Interviewer: The target is a SPOR domain-containing protein from Flavobacteriales: MRVKFLISLILIFFGHSVANAQDENVIYNDTLTQKLFQIKKDYSKRIFESTYYTIQIYFGDLKSADSILIDFQENYEGIKSELIFETPNYKVRIGEYKDINIASQKLEGIRRTYPGSFIIKLSEL

The starting binder is a nanobody: QVQLVESGGGSVQAGGSLRLSCAASGSVRSINDAGWYRQAPGKQRELVAAIGADGITYYADFVKGRFTISRDNAKNTVYLQMNSLKPEDTAVYYCKALVLLAGPGPLMENYWGQGTQVTVSS

A model of the two together, with the target as the first chain:
């Protein structure tokens, strides 16, 4: 009779000890895992903050790129535009958007005049 | 995911030739602009050659007609033929490409390969 009661008390006691050991192991592993996770989270945050979308409306020779830039600026007030050189081409890029859905909506309108346009994902870093 | 996989590097004697390949794999519809860069130990990465989607090419001055960049659009692959190699050409060579992604919408993004070693001995 006392043996069954002692076994029940031992199982309860071991249950608490196992739970405490698991909690301490979880806390220890969580601490190391939290440090690694925080490093990855901070890196991902920096990438997201530096990432943006633009619309490329032309790539090719300088003369054509310059003409297209001027045409765009004359017809589209309030949209940032730039002519850049990325070897081997001159490129015309317009707009700066954090949300690809906004860039896609803008692209639909832009493609009516500049049908070869693409969204480019870039980083400011 | 997109990967650029370089191949064709290795060791050759001065005056020798190598052909580098850069294949785009994964969610790739096409390659737009592409180029080869190199980085020697302790130096900044520098552009070697570039090719546009229109087939226009560029070569750095130090190439002096020794290298030829080309592309095979059906294979989504860019090549660098390197002839008359010099010890100064020893570097890790990296492919960079602006890739039109497969899937909805006309989205492009730049990718880098992990590099291939070229070693030219005297």
């Amino acid at each position: 009779m006392r043996v069954k009661f002692l076994i029940s008390l031992i199982l309860i006691f071991f249950g608490h000890s196992v739970a405490n050991a698991q909690d301490e192991n979880v806390i220890y592993n969580d601490t190391l895992t939290q440090k690694l996770f925080q490093i990855k989270k901070d890196y991902s945050k920096r990438i997201f903050e530096s990432t943006y979308y633009t619309i490329q409306i032309y790539f090719g020779d300088l003369k054509s790129a310059d003409s297209i830039l001027i045409d765009f600026q004359e017809n589209y007030e309030g949209i940032k535009s730039e002519l850049i050189f990325e070897t081997p081409n001159y490129k015309v890029r317009i707009g700066e958007y954090k949300d690809i859905n906004i860039a896609s909506q803008k692209l639909e309108g832009i493609r009516r005049t500049y049908p070869g346009s693409f969204i480019i994902k870039l980083s400011e870093l | 995911q997109v990967q650029l996989v370089e191949s064709g590097g290795g060791s050759v004697q001065a005056g020798g030739s190598l052909r580098l390949s850069c294949a785009a794999s994964g969610s790739v519809r096409s390659i737009n602009d592409a180029g080869w860069y190199r980085q020697a130990p302790g130096k900044q990465r520098e552009l070697v050659a570039a090719i546009g989607a229109d087939g226009i090419t560029y070569y750095a001055d130090f190439v002096k007609g020794r290298f030829t960049i080309s592309r095979d659009n059906a294979k989504n692959t860019v090549y660098l033929q390197m002839n008359s190699l010099k010890p100064e050409d020893t570097a890790v060579y990296y492919c960079k490409a602006l890739v039109l992604l497969a899937g909805p919408g006309p989205l492009m993004e730049n990718y880098w390969g992990q590099g291939t070693q070229v070693t030219v001995s005297s």

How does it sit?

Designer: Nothing here is measured in a lab; every structure and outcome is a computer prediction. Numbering runs sequentially along each chain. The binder's CDR3 lies along a target strand, pairing backbones with Ile119 and Lys121. Its CDR2 rests against target Phe59, Thr87 and Asn89, and its CDR1 forms a salt bridge with target Lys91.

Interviewer: The first round puts glutamine in place of Asp33 and serine in place of Pro106. Does that help or harm binding?

Designer: It harms predicted binding greatly, leaving no reliable pose. Glutamine lacks the charge Asp33 offers target Lys91, and serine lacks the ring that Pro106, in CDR3, presses against target Leu107, Arg111 and Phe118. Either could be responsible.

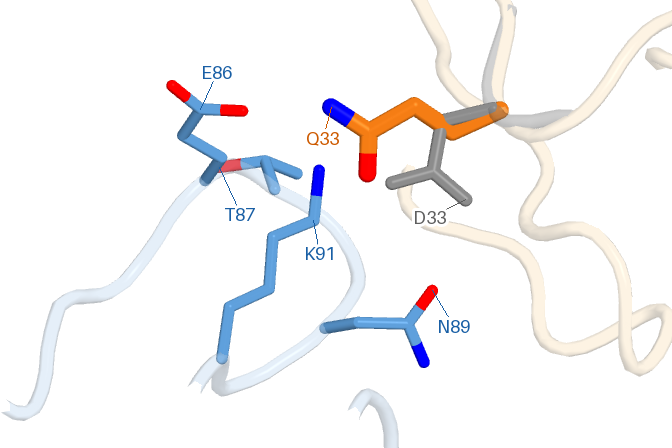
Glutamine in place of Asp33, overlaid on the parent pose near Asn89 and Lys91, with the old side chain gray, the new orange and target residues blue. Here and below, any dashes link polar atoms that lie close in one sampled model; some don't hold up in repeat predictions, and the text doesn't count them.

Interviewer: Does isoleucine in place of Asn32, with tryptophan in place of Asn110, cost anything?

Designer: Yes, much predicted binding is lost. CDR1's Asn32 grazes target Phe59, while isoleucine finds no steady partner. In CDR3, tryptophan brushes target Glu86 and Lys91 as well as Leu122. The binder shifts, perhaps to accommodate that bulk, and its Asp54 stops packing against target Phe59.

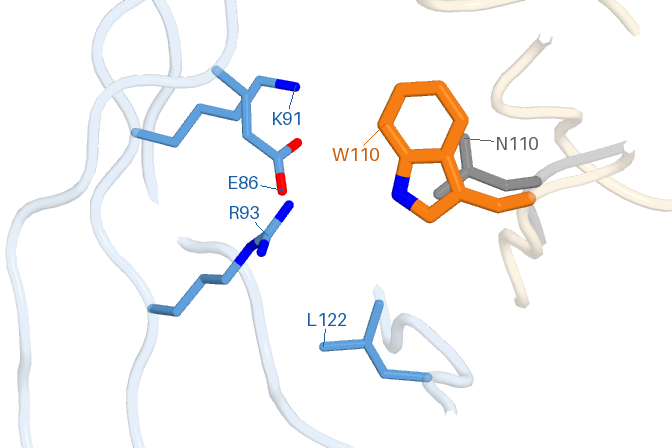
Tryptophan in place of Asn110, with target Glu86, Lys91, Arg93 and Leu122.

Interviewer: Describe predicted affinity with serine in place of Asn32 and threonine in place of Gly52.

Designer: It falls sharply, and the pose is uncertain. Gly52, in CDR2, lightly touches target Pro88 and Asn89, so a branched side chain may not fit. The change beside target Phe59 could also contribute.

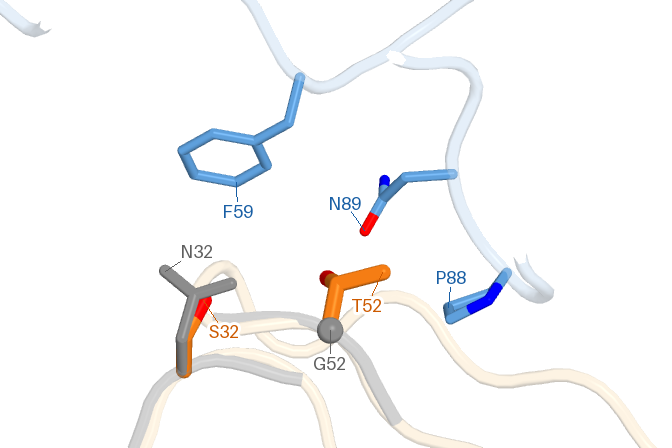
Threonine in place of Gly52 and serine in place of Asn32, overlaid on the parent pose near Phe59, Pro88 and Asn89.

Interviewer: Is methionine in place of Leu98, with tyrosine in place of Met108, helpful or harmful?

Designer: Harmful, by the prediction. Met98 keeps leucine's contact with target Ile120. Tyr108 keeps the backbone bonds and target Phe118 but loses Ile120, so its rigid ring may fit this strand less well.

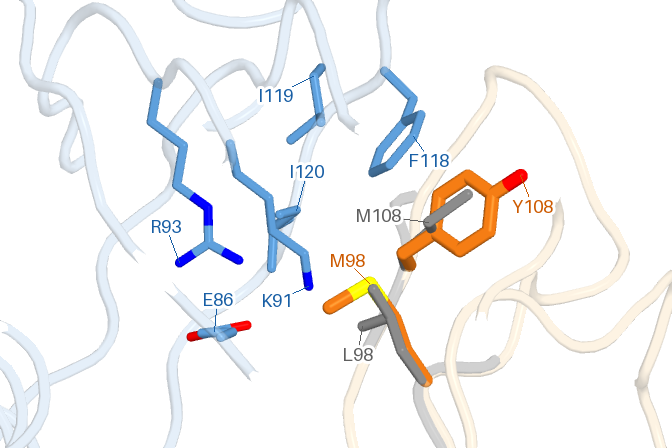
Tyrosine in place of Met108 and methionine in place of Leu98, with the old binder overlaid on the new pose near Phe118 and Ile120.

Interviewer: Is there a cost to arginine in place of Ala50 and aspartate in place of Glu109?

Designer: A large one in predicted binding, with no dependable pose. Ala50, in CDR2, sits against target Thr87, where arginine may be too big. Aspartate may be too short for Glu109's salt bridge to target Lys121.

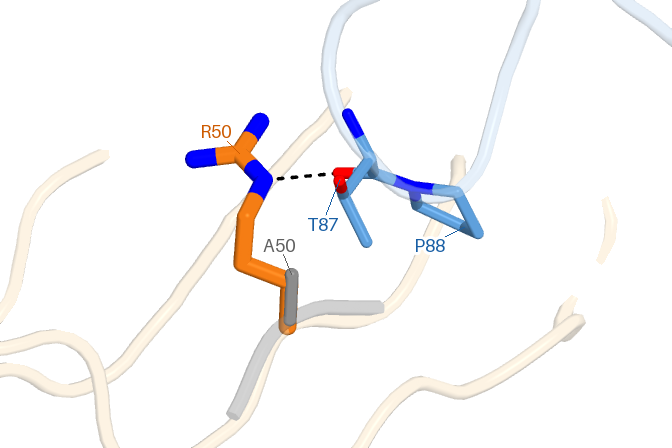
Arginine in place of Ala50, with target Thr87 and Pro88.

Interviewer: How does affinity respond to methionine in place of Leu107 and glutamate in place of Met108?

Designer: Predicted affinity plunges, and no clear pose emerges. The binder's Leu107 nestles among target Tyr53, Ile100 and Ile119. Methionine alters that fit, while glutamate brings charge toward nonpolar target Phe118, a plausible penalty.

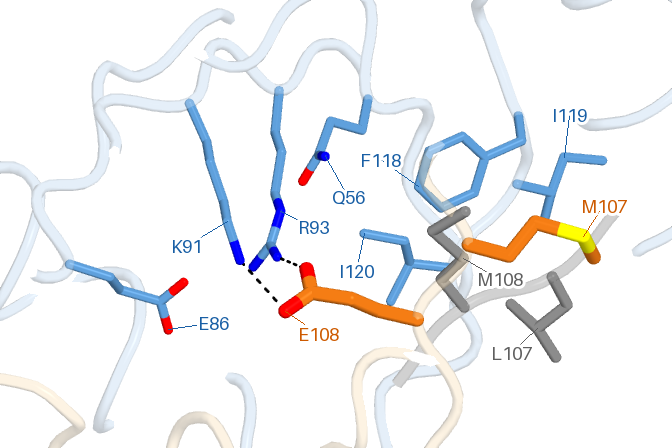
Glutamate in place of Met108 and methionine in place of Leu107, near target Phe118, Ile119 and Ile120.

Interviewer: Help or harm from glycine in place of Ala50 and tryptophan in place of Glu109?

Designer: Severe predicted harm, without a trustworthy pose. Glycine removes the methyl group touching target Thr87, and tryptophan cannot form a salt bridge with target Lys121. Their effects can't be separated.

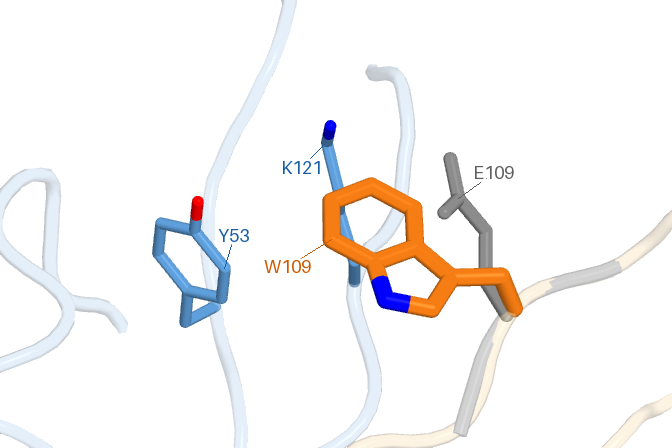
Tryptophan in place of Glu109, overlaid on the parent pose near Tyr53 and Lys121.

Interviewer: Do we lose anything with lysine in place of Leu107 and threonine in place of Asn110?

Designer: Yes, a great deal of predicted binding, and the placement is unresolved. Asn110 only skims target Leu122, so I suspect lysine, which would bring charge into leucine's hydrophobic niche.

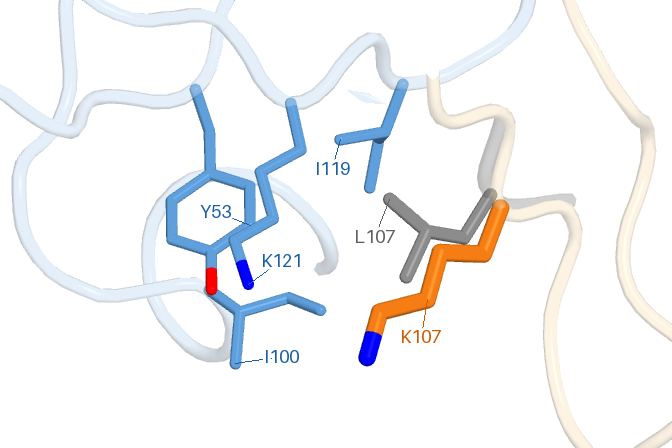
Lysine in place of Leu107, overlaid on the parent pose near Tyr53, Ile100 and Ile119.

Interviewer: What happens to affinity with asparagine in place of Pro106 and alanine in place of Leu107?

Designer: Predicted affinity drops steeply, with no settled pose. Both edits remove nonpolar surface that meets the target, around Phe118 and Ile119, probably weakening CDR3's hold.

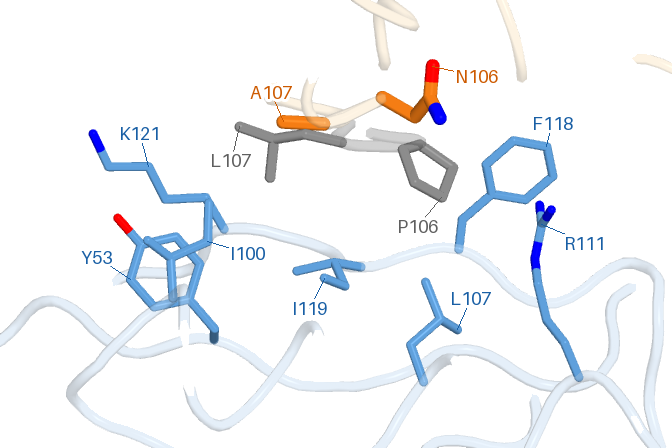
Asparagine in place of Pro106 and alanine in place of Leu107, overlaid on the parent pose near Tyr53, Arg111 and Phe118.

Interviewer: Does asparagine in place of Asp54, with glutamate in place of Met108, help or harm?

Designer: It harms predicted binding badly. Asn54, in CDR2, retains aspartate's packing on target Phe59 and hydrogen bond to Asn89. Glu108 keeps the backbone bonds and target Phe118 but loses Ile120, and the binder shifts. Charge on that greasy patch is the likelier cause.

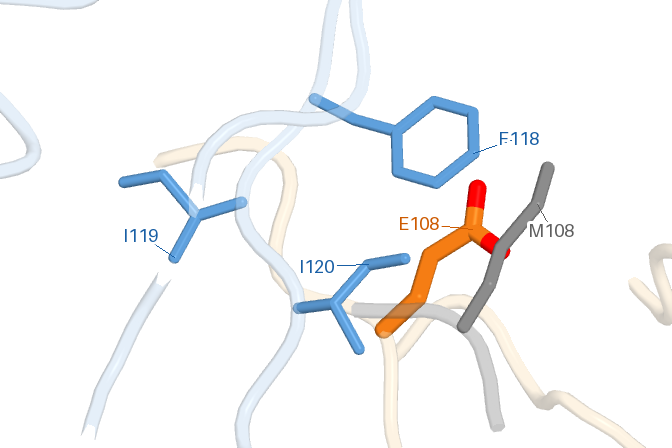
Glutamate in place of Met108, with target Phe118, Ile119 and Ile120.

Interviewer: Any cost from alanine in place of Asp33 and asparagine in place of Thr57?

Designer: A heavy predicted loss, and no convincing pose. Thr57, in CDR2, hardly reaches target Pro88, so losing Asp33's salt bridge to target Lys91 probably matters more.

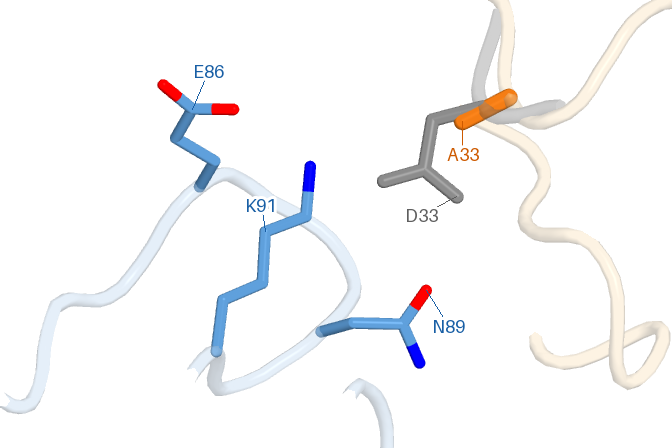
Alanine in place of Asp33, overlaid on the parent pose near Glu86, Asn89 and Lys91.

Interviewer: Describe the effect of asparagine in place of Asp54 and phenylalanine in place of Leu100.

Designer: Predicted affinity rises, and both edits enter the parent sequence. Asn54 preserves aspartate's contacts, and the binder's Asp33 gains a hydrogen bond to target Asn89. In CDR3, Phe100 lacks leucine's steady contact with target Phe118, so contacts only partly explain the gain. Asn54's presence here strengthens the earlier suspicion of Glu108.

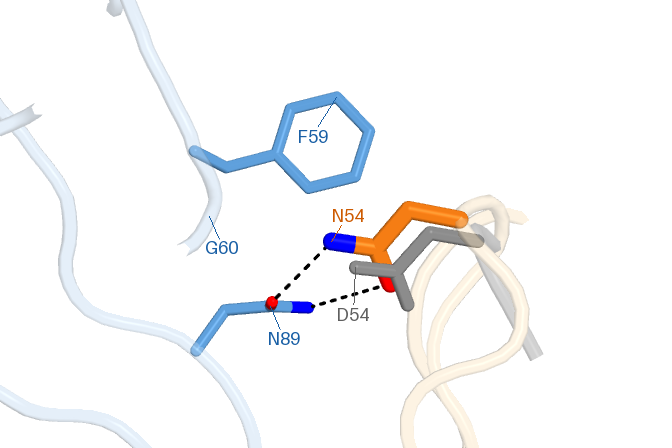
Asparagine in place of Asp54, with target Phe59, Gly60 and Asn89.

Interviewer: Does valine in place of Ile56, with alanine in place of Met108, help or harm?

Designer: It helps predicted binding, and both carry forward. Valine, in CDR2, still rests on target Pro88. Alanine keeps methionine's backbone bonds and contact with target Phe118, which the binder's Leu98 and Phe100 now also reach. A smaller residue may make room for them.

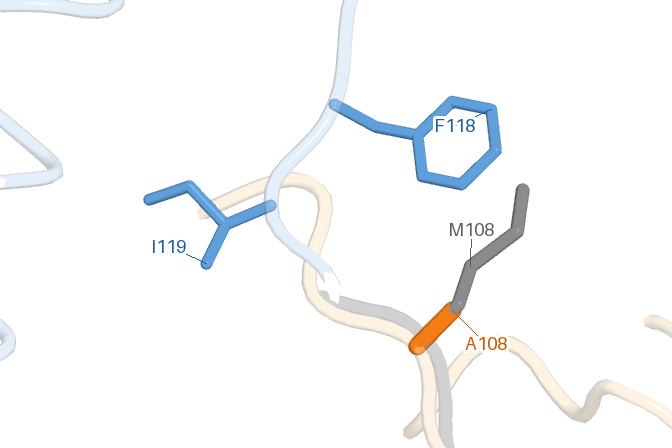
Alanine in place of Met108, with target Phe118 and Ile119.

Interviewer: Do leucine in place of Tyr58 and proline in place of Ala108 cost us binding?

Designer: Yes, predicted binding collapses, with no credible pose. Proline lacks the backbone NH for pairing with the target strand at Ile119 and Lys121. CDR2 also loses the aromatic ring resting on target Thr87.

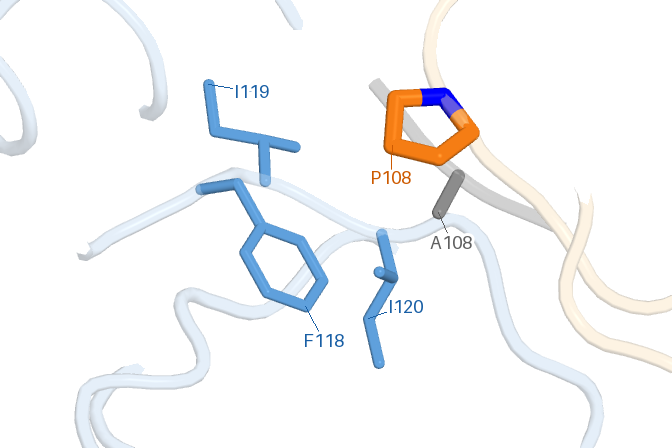
Proline in place of Ala108, with target Phe118, Ile119 and Ile120.

Interviewer: Where does affinity go with serine in place of Tyr58 and aspartate in place of Leu98?

Designer: Far down, as predicted. Serine touches target Pro88 instead of Thr87. Aspartate gives up target Phe118 and Ile120 for a salt bridge to Lys91, but sits near negative Glu86. Repulsion and lost packing probably outweigh the new bridge.

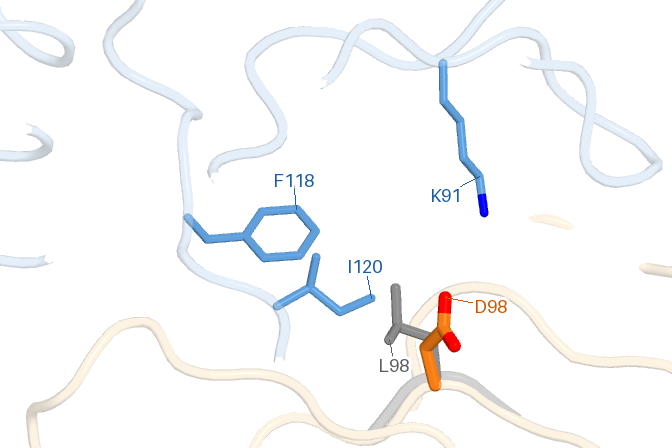
Aspartate in place of Leu98, with target Lys91, Phe118 and Ile120.

Interviewer: Are tyrosine in place of Asn32 and proline in place of Phe100 helpful or harmful?

Designer: Very harmful to predicted binding. Tyrosine trades a faint touch on target Phe59 for packing on Phe118, while proline loses Phe100's contact with that same ring. The exchange seems a poor one, and proline may also distort CDR3.

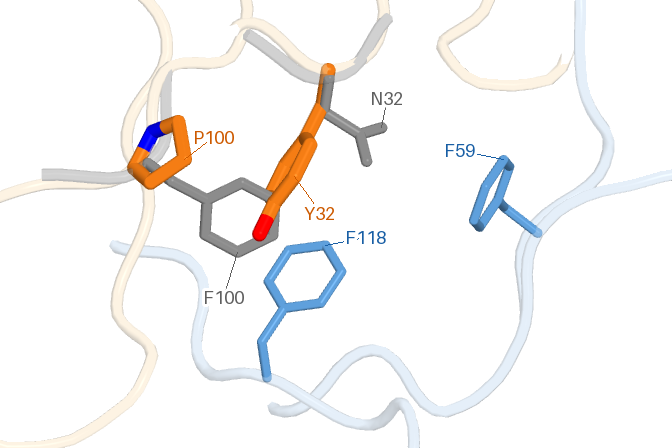
Tyrosine in place of Asn32 and proline in place of Phe100, with target Phe59 and Phe118.

Interviewer: Is there a price for proline in place of Val56 and isoleucine in place of Gly105?

Designer: No, predicted binding improves, and both join the parent sequence. Proline keeps the contact with target Pro88 and may stiffen CDR2. Where CDR3's glycine has no steady partner, isoleucine brushes target Ile100, Ser104 and Ile119. The binder's Leu107 regains target Ile100, although its Pro106 leaves target Phe118. Neither edit can take sole credit.

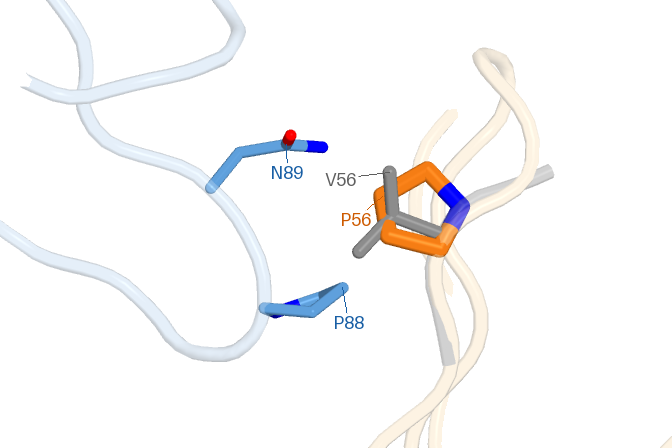
Proline in place of Val56, with target Pro88 and Asn89.

Interviewer: Describe affinity with threonine in place of Asp33 and alanine in place of Pro106.

Designer: Predicted affinity falls a long way. Threonine only grazes target Asn89 and Lys91, losing both hydrogen bond and salt bridge. Alanine keeps the backbone bond to target Ile119 but swaps target Leu107 and Arg111 for Phe118. Either loss could matter.

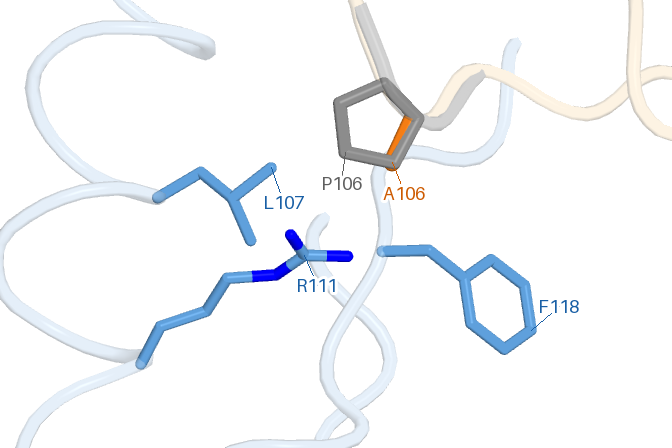
Alanine in place of Pro106, with target Leu107, Arg111 and Phe118.

Interviewer: Which design is best overall?

Designer: The one carrying Asn54, Pro56, Phe100, Ile105 and Ala108: QVQLVESGGGSVQAGGSLRLSCAASGSVRSINDAGWYRQAPGKQRELVAAIGANGPTYYADFVKGRFTISRDNAKNTVYLQMNSLKPEDTAVYYCKALVFLAGPIPLAENYWGQGTQVTVSS

Its modelled interface is confident, and its predicted binding is far better than the starting design's.

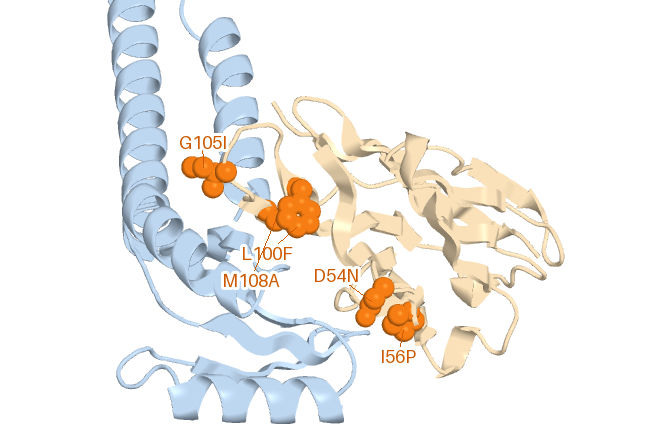
The final complex, target pale blue and binder pale orange, with side chains that differ from the start as orange spheres.

Interviewer: What does this target want from a binder?

Designer: The predictions favor a CDR3 that pairs backbones with target Ile119 and Lys121, surrounded by nonpolar packing. On the binder, that means proline at 106 against the target helix, leucine at 107 in the hydrophobic niche, and Leu98, Phe100 and a small Ala108 around target Phe118. Glu109 stays against target Lys121, though finally without a salt bridge.

They also favor the binder's Asp33 facing target Lys91 and Asn89, its Asn54 beside target Phe59, its Ala50 and Tyr58 on target Thr87, and its Pro56 on target Pro88.

They argue against charge at binder positions 98, 107 or 108, proline at 100 or 108, bulk at 50 or 52, and removing Asp33's charge. Because the edits come in pairs, each single-position preference remains an inference.